Biochemist: The target is the flagellar protein FlgN from Phycisphaerales, possibly a single domain of it: MSAVTQQHTQRLEDILRGLMAEHETLIELTSKHREALRASDATEMSRIAARRSAVNARIVELDRQRAELVSELAQALDMQGAGMTVRALIAAIGGQPAKQLSSLAEKLRQLIEKARIEQAALRDATAAVAGHLGGVLTQVVRTCSVGQTYNARGKMAPGTAMPAAMDLRH

The starting nanobody, numbered sequentially along its chain, is: QVQLAESGGGLVQPGGSLRLSCSASGGTYGIYTVGWYRQAPGKQRELVASIATYDKSDTNYADSVKGRFTISRDNVEKRVYLEMNNLKPEDTAVYYCNAKSSSTDYWGQGTQVTVSS

In silico complex, binder last:
């Protein structure tokens, strides 16, 4: 294996480890977000949402770097073209590096699936709370005899009282 | 650019317990292993325990501490912990928090642990 291929292989391992760490953090933050939601702790929910957004941004960037590196490795191994798969690329690397990459990829796949499940659960819980708060807000508006409506841009129509509380998603 | 801070050291009798904590500040992106090293007077710094940031089950312990020490971490709060039980005089050392990236290691200032009757 050439020195260039060895460097690319090590970089790919590091990127996969980074993705695994970020997904583990995302899982933990998503669980904490659900806890804050159950406790009606708006300050903590906002703090956690910001942290989750930062983690997601890092995941997107790491995934972009992974795709670039896979393309570079495929070129170095003369395997570019239709039908090229990451699995075939790993097999062509061979030896201990291929075993390590396969192990990391499998663990990452498990973490991604767990993160997807946790985020879906949070989305469902958030939608249920938003639906409930929407109902409560409607009753408050009726009680105050104020007929304002809230548009998607946050602007109030004449006669409506309560624009900002209507956007409770994340 | 990671900064590490240890706490929890002190004086304890043989057979006692201590819990060390290490907090990280700054950019921890790219850190793949965190852990504890120790250095006794006149000896080289040695690994005590380490844990992968990407896999909580991926731990490594020095033979001399297996079964007595437990490493754990919290990626959200950026902390790593070392639970030390059944402490022995030979565990006396300065304990250093360590974080590894592909390019460099980061070290804390150290916390003294003294096990003496």
């Amino acid at each position: 294996m050439s020195a260039v291929t060895q460097q690319h292989t090590q970089r790919l391992e590091d990127i996969l480890r980074g993705l695994m760490a970020e997904h583990e953090t995302l899982i933990e933050l998503t669980s904490k977000h659900r806890e804050a939601l159950r406790a009606s702790d708006a300050t903590e929910m906002s703090r956690i949402a910001a942290r989750r957004s930062a983690v997601n941004a890092r995941i997107v960037e790491l995934d972009r770097q992974r795709a670039e590196l896979v393309s570079e490795l495929a070129q170095a191994l003369d395997m570019q073209g239709a039908g090229m798969t990451v699995r075939a690329l790993i097999a062509a690397i061979g030896g201990q590096p291929a075993k390590q990459l396969s192990s990391l990829a499998e663990k990452l796949r498990q973490l991604i699936e767990k993160a997807r499940i946790e985020q879906a659960a949070l989305r469902d819980a958030t939608a249920a709370v938003a639906g409930h708060l929407g109902g409560v807000l409607t009753q408050v508006v009726r009680t105050c005899s104020v007929g304002q409506t809230y548009n998607a841009r946050g602007k109030m129509a004449p006669g409506t009282a309560m624009p900002a509380a209507m956007d409770l998603r994340h | 650019q990671v900064q590490l801070a240890e706490s929890g050291g002190g004086l304890v009798q043989p057979g006692g317990s201590l819990r060390l904590s290490c907090s990280a500040s700054g950019g921890t992106y790219g850190i793949y292993t965190v852990g504890w090293y120790r250095q006794a007077p006149g000896k080289q710094r040695e690994l005590v325990a380490s844990i992968a940031t990407y896999d909580k089950s991926d731990t490594n312990y020095a033979d001399s501490v297996k079964g007595r020490f437990t490493i754990s971490r919290d990626n959200v709060e950026k902390r790593v912990y070392l639970e030390m039980n059944n402490l022995k005089p030979e565990d006396t050392a300065v304990y250093y928090c360590n974080a590894k990236s592909s390019s460099t290691d980061y070290w804390g200032q150290g916390t003294q642990v003294t096990v003496s009757s």

Structural biologist: Every structure and every effect on binding here is predicted by computation, not measured.

Biochemist: What does Y32T/D55W do to the starting nanobody?

Structural biologist: Predicted affinity decreases. In the starting design, our baseline, Y32 in CDR1 rests against target R17, and D55 in CDR2 forms a salt bridge with target K107. Threonine is shorter than tyrosine and tryptophan has no charge, so both contacts may suffer. The mutant has no reliable pose, and I can't separate the two effects.

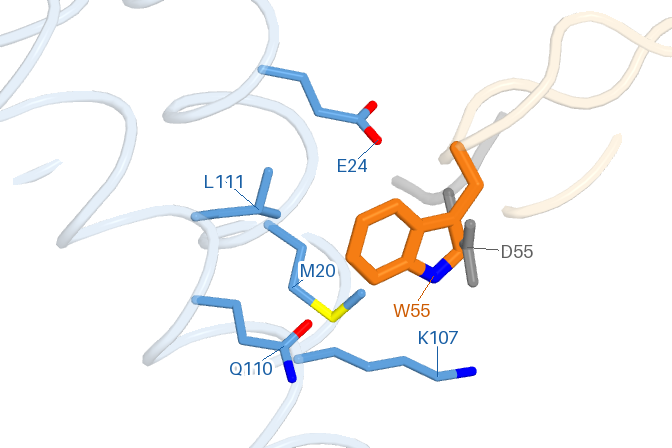
D55W near target M20, E24, K107 and L111, with the old side chain gray, the new one orange and target residues blue, as in all close-ups. Dashes in these pictures mark polar contacts in a single prediction; the text goes by what most predictions agree on, which may be fewer bonds.

Biochemist: What about V34T/S102K?

Structural biologist: That pair is predicted to be damaging. V34 in CDR1 has no stable contact with FlgN, while S102 in CDR3 hydrogen-bonds to target D14. Lysine might seem suited to an aspartate, but the mutant's placement is uncertain, and either mutation could be responsible.

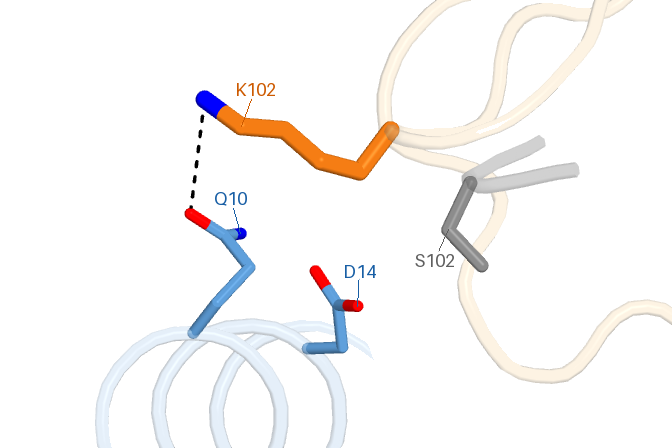
S102K with target Q10 and D14.

Biochemist: And T53->V, in CDR2?

Structural biologist: Predicted binding is reduced, with no dependable pose. T53 only grazes target A21 and E24, which explains little. Valine is similar in shape, so the missing hydroxyl may matter.

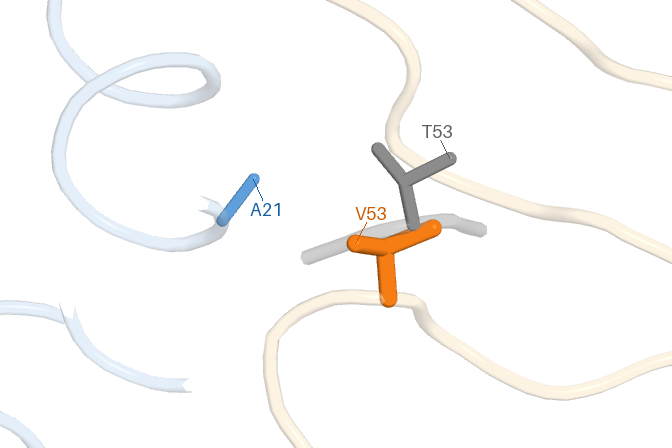
T53->V beside target A21.

Biochemist: Next door, what happens with Y54->F?

Structural biologist: Predicted affinity falls. Y54 lies against R17, M20 and A21 on a target helix. Phenylalanine keeps the ring yet yields no convincing pose, suggesting that the tyrosine's hydroxyl contributes.

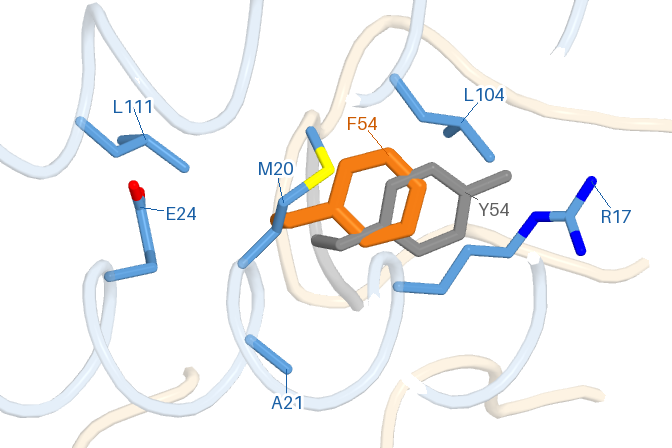
Y54->F among target residues including R17, M20, A21 and E24.

Biochemist: How does G30M/K56S fare?

Structural biologist: Predicted binding is greatly improved, and this becomes the baseline. In CDR1, G30 had no lasting contact, whereas M30 packs against target L62, a hydrophobic partner. Binder Y29 meanwhile leaves target R58 and L62. In CDR2, K56 gives up a salt bridge with target E28, and S56 just brushes E24.

The framework gains contacts too: D74 and E77 form salt bridges with target K32 and R47, and N75 rests on target T25. The nanobody may be settling differently, though this mutant alone can't apportion the credit.

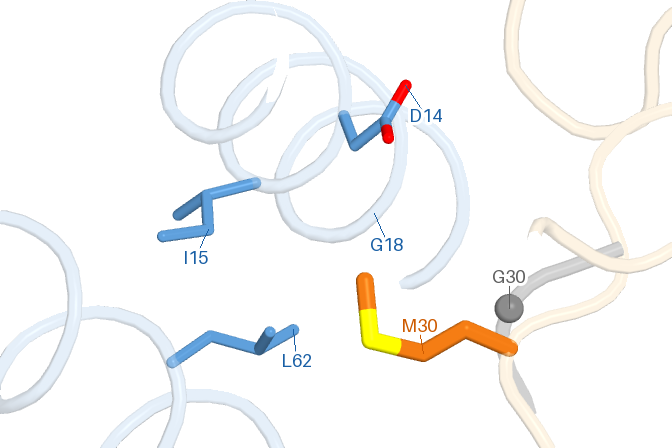
G30M with target D14, I15, G18 and L62.

Biochemist: What does T53->V do on this background?

Structural biologist: It is predicted to be severely damaging. T53 still only skims target A21 and E24, yet valine again leaves the pose unresolved. Perhaps threonine helps shape CDR2.

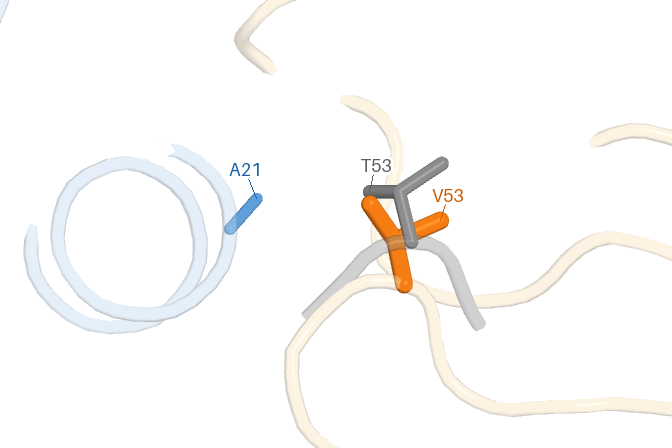
T53->V next to target A21.

Biochemist: And T53N/Y54V?

Structural biologist: Predicted affinity drops sharply, and no trustworthy pose emerges. Besides altering the lightly touching T53, this removes the Y54 ring, which in this baseline hydrogen-bonds to target R17 as well as packing against R17, M20 and A21. Valine can't offer that reach or polarity, but either mutation may contribute.

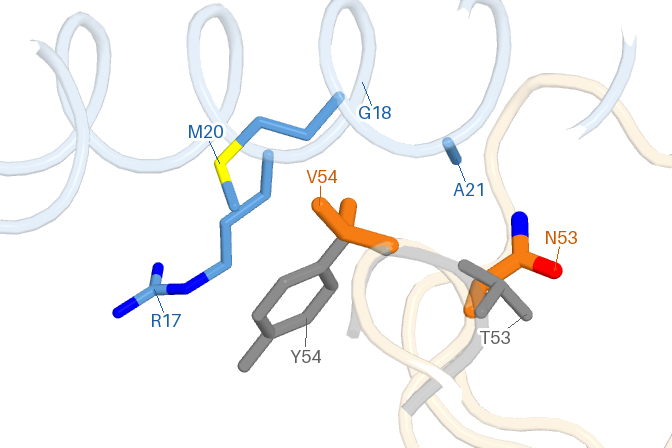
T53N/Y54V laid onto the earlier design's pose, with target R17, G18, M20 and A21.

Biochemist: What is the result for T28I/Y54L?

Structural biologist: Predicted binding is greatly reduced, again without a clear placement. T28 in CDR1 has no regular target partner. Leucine at 54 is hydrophobic but lacks tyrosine's flat ring and its hydrogen bond to target R17. That is a plausible cause, although T28->I isn't tested alone.

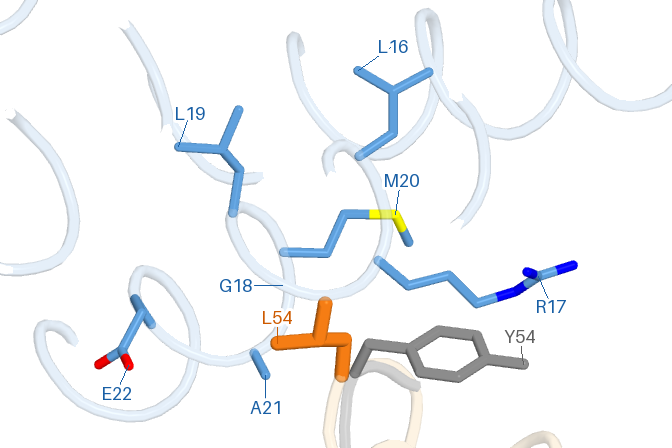
Y54L laid onto the earlier design's pose, near target residues including R17, M20 and A21.

Biochemist: Back in CDR3, what about S102->R?

Structural biologist: It is predicted to be advantageous and is carried forward. S102 now scarcely reaches target D14, while the longer, positive arginine forms a salt bridge with it, apparently outweighing repulsion from nearby target R17. Binder S56 also gains a backbone hydrogen bond to target E24. The earlier lysine came with V34->T, so it doesn't show whether any positive charge would serve.

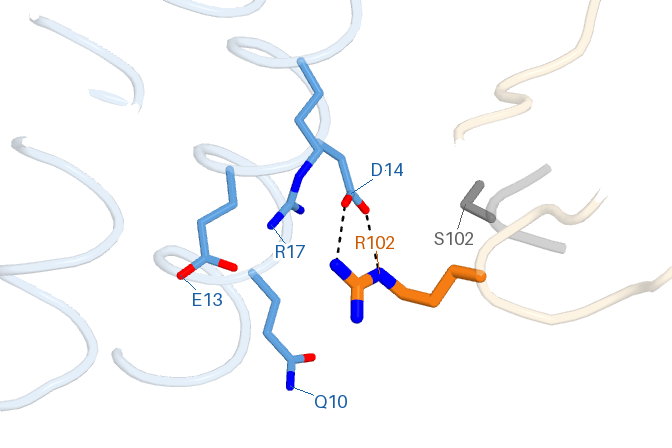
S102->R with target Q10, E13, D14 and R17.

Biochemist: And Y32->Q?

Structural biologist: Predicted affinity increases, giving a new baseline. Y32 was packing against target D14 and R17. Glutamine keeps the R17 contact and hydrogen-bonds to D14, so its amide seems better matched to this charged patch. The gain comes despite the loss of the backbone bond between binder S56 and target E24.

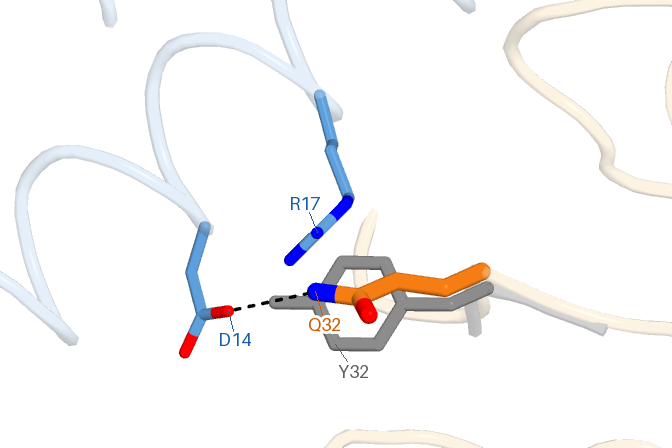
Y32->Q with target D14 and R17.

Biochemist: What happens with R102->G?

Structural biologist: Predicted affinity decreases steeply. In this baseline, R102 forms salt bridges with target E13 and D14, lies against Q10 and D14, and hydrogen-bonds to the Q10 backbone. Glycine maintains none of these, which supports arginine's role as an anchor. It may also loosen CDR3.

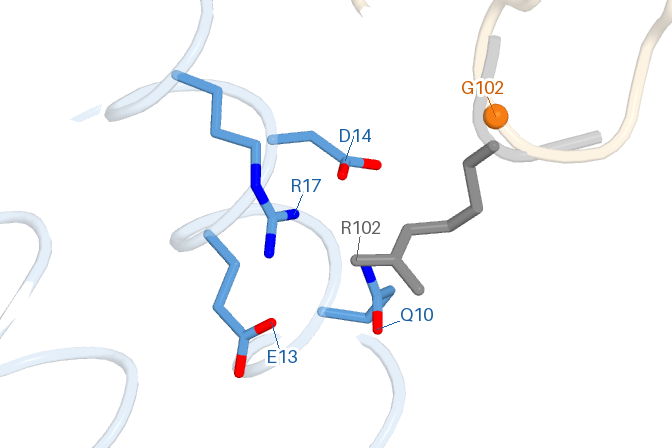
R102->G with target Q10, E13, D14 and R17.

Biochemist: How about Y54->K?

Structural biologist: That is predicted to be highly damaging, with no credible pose. Lysine removes the ring that covers target R17, M20 and A21, and would replace a hydrogen bond to R17 with a like charge. Every replacement tried here lacks tyrosine's combination of ring and hydroxyl, which may be the common problem.

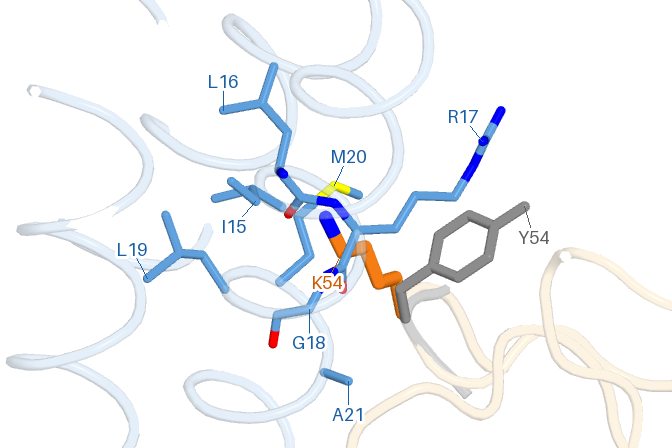
Y54->K laid onto the earlier design's pose, near target residues including R17, M20 and A21.

Biochemist: And T53->M?

Structural biologist: Predicted binding is much reduced. Methionine keeps a faint contact with target A21 and loses the one with E24, too little to explain the drop. Together with valine, it suggests a need for threonine's small, polar side chain.

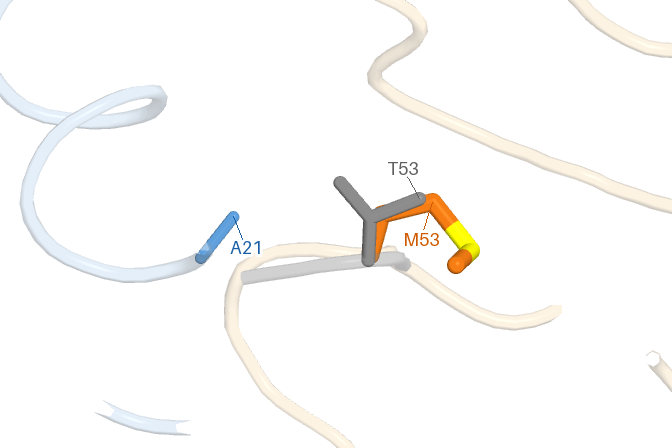
T53->M beside target A21.

Biochemist: What does S56->K do?

Structural biologist: Predicted affinity decreases. Where serine lightly touches target E24, the restored lysine makes a backbone hydrogen bond to it, and binder N75 gains a hydrogen bond and packing with target E28. However, the framework loses salt bridges from R73, D74 and E77 to target E28, K32 and R51, respectively. Serine probably accommodates that network better, and this reversal suggests it contributed to the G30M/K56S gain.

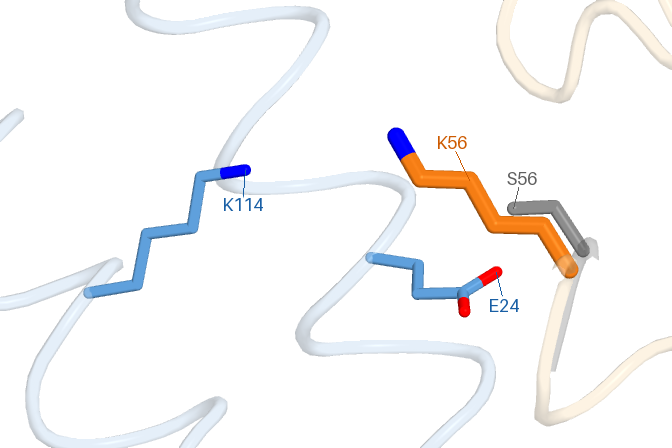
S56->K with target E24 and K114.

Biochemist: What about D55->N?

Structural biologist: Predicted binding is strongly reduced. D55 pairs with target K107 while sitting near the like-charged E24, and neutral asparagine hardly touches either. Binder D74 also loses its salt bridge with target K32, and V76 its backbone hydrogen bond to target E28. The attraction to K107 seems worth more than relief from E24, which fits the earlier mutant containing D55->W.

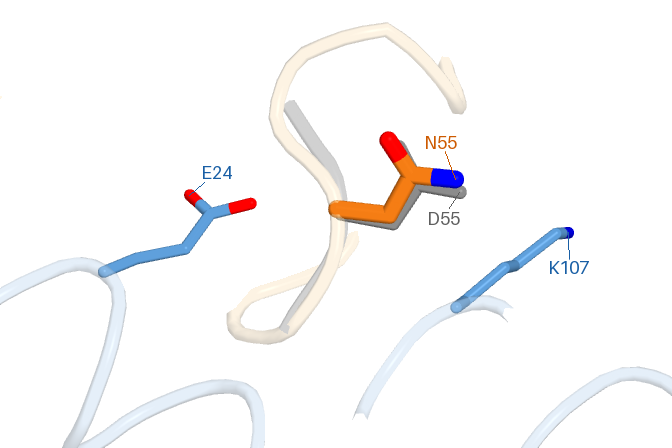
D55->N with target E24 and K107.

Biochemist: And A52L/T104S?

Structural biologist: The pair is predicted to be tolerated, with no clear gain, so the baseline stays. Neither position 52 in CDR2 nor 104 in CDR3 contacts FlgN consistently, before or after. The backbone bond from binder S56 to target E24 returns without evident benefit.

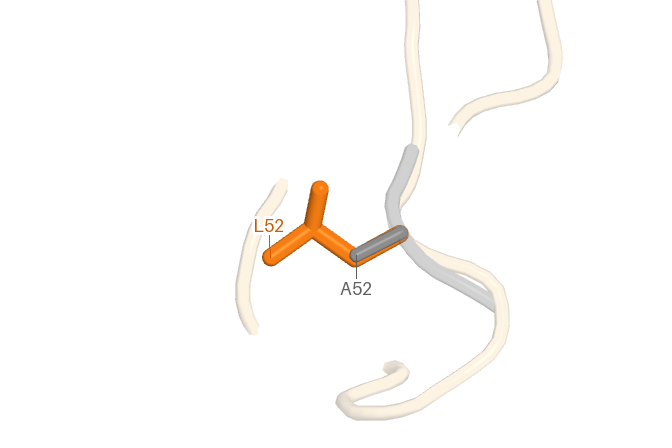
A52L, with no target residue close enough to draw.

Biochemist: What about T104->S alone?

Structural biologist: Predicted binding is essentially unchanged, and the baseline is kept. Neither side chain engages the target steadily. This also suggests that A52->L had little effect in the pair.

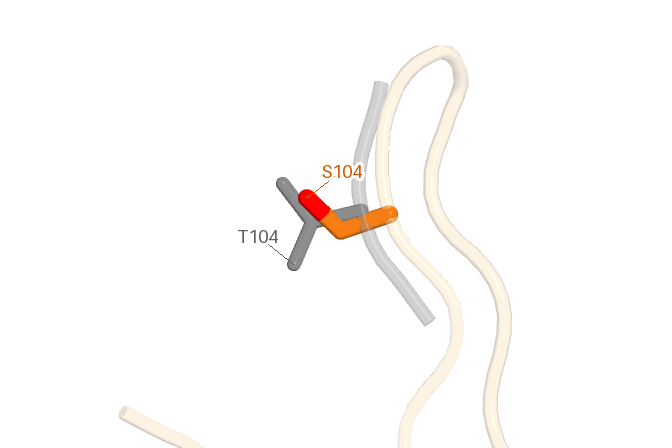
T104->S, with no target residue near enough to show.

Biochemist: Which design is best overall?

Structural biologist: The one carrying G30M/Y32Q/K56S/S102R, with a confidently modelled interface and far better predicted binding than the start. Its sequence is: QVQLAESGGGLVQPGGSLRLSCSASGGTYMIQTVGWYRQAPGKQRELVASIATYDSSDTNYADSVKGRFTISRDNVEKRVYLEMNNLKPEDTAVYYCNAKSRSTDYWGQGTQVTVSS

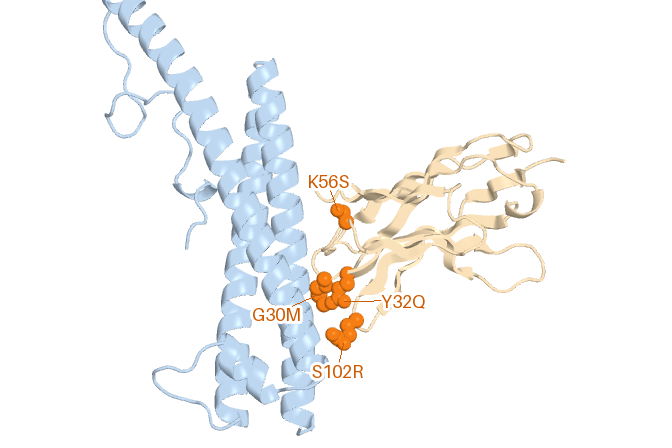
The final complex, with the target pale blue, the binder pale orange and side chains that differ from the start as orange spheres.

Biochemist: So what does FlgN want from a binder?

Structural biologist: The predictions favor charged and polar partners along its helices, around a well-placed tyrosine. On the binder, that means arginine at 102 for target E13 and D14, glutamine at 32 for D14 and R17, and tyrosine at 54 against R17, M20 and A21. Position 55 is best negative, facing target K107, with threonine at 53 and serine at 56. M30 comes along with S56, but it is never tested alone and has no steady contact in the final model.

The framework carries much of the remaining interface, although it is never mutated here. R73 pairs with target E24 and E28, D74 with K32, and E77 with R51, while N75 rests on target T25 and V76 on E28, L29 and K32.

Positions 52 and 104 appear to allow some freedom. The predictions argue against replacing T53 or Y54, neutralizing D55, putting lysine at 56 or stripping away the side chain at 102.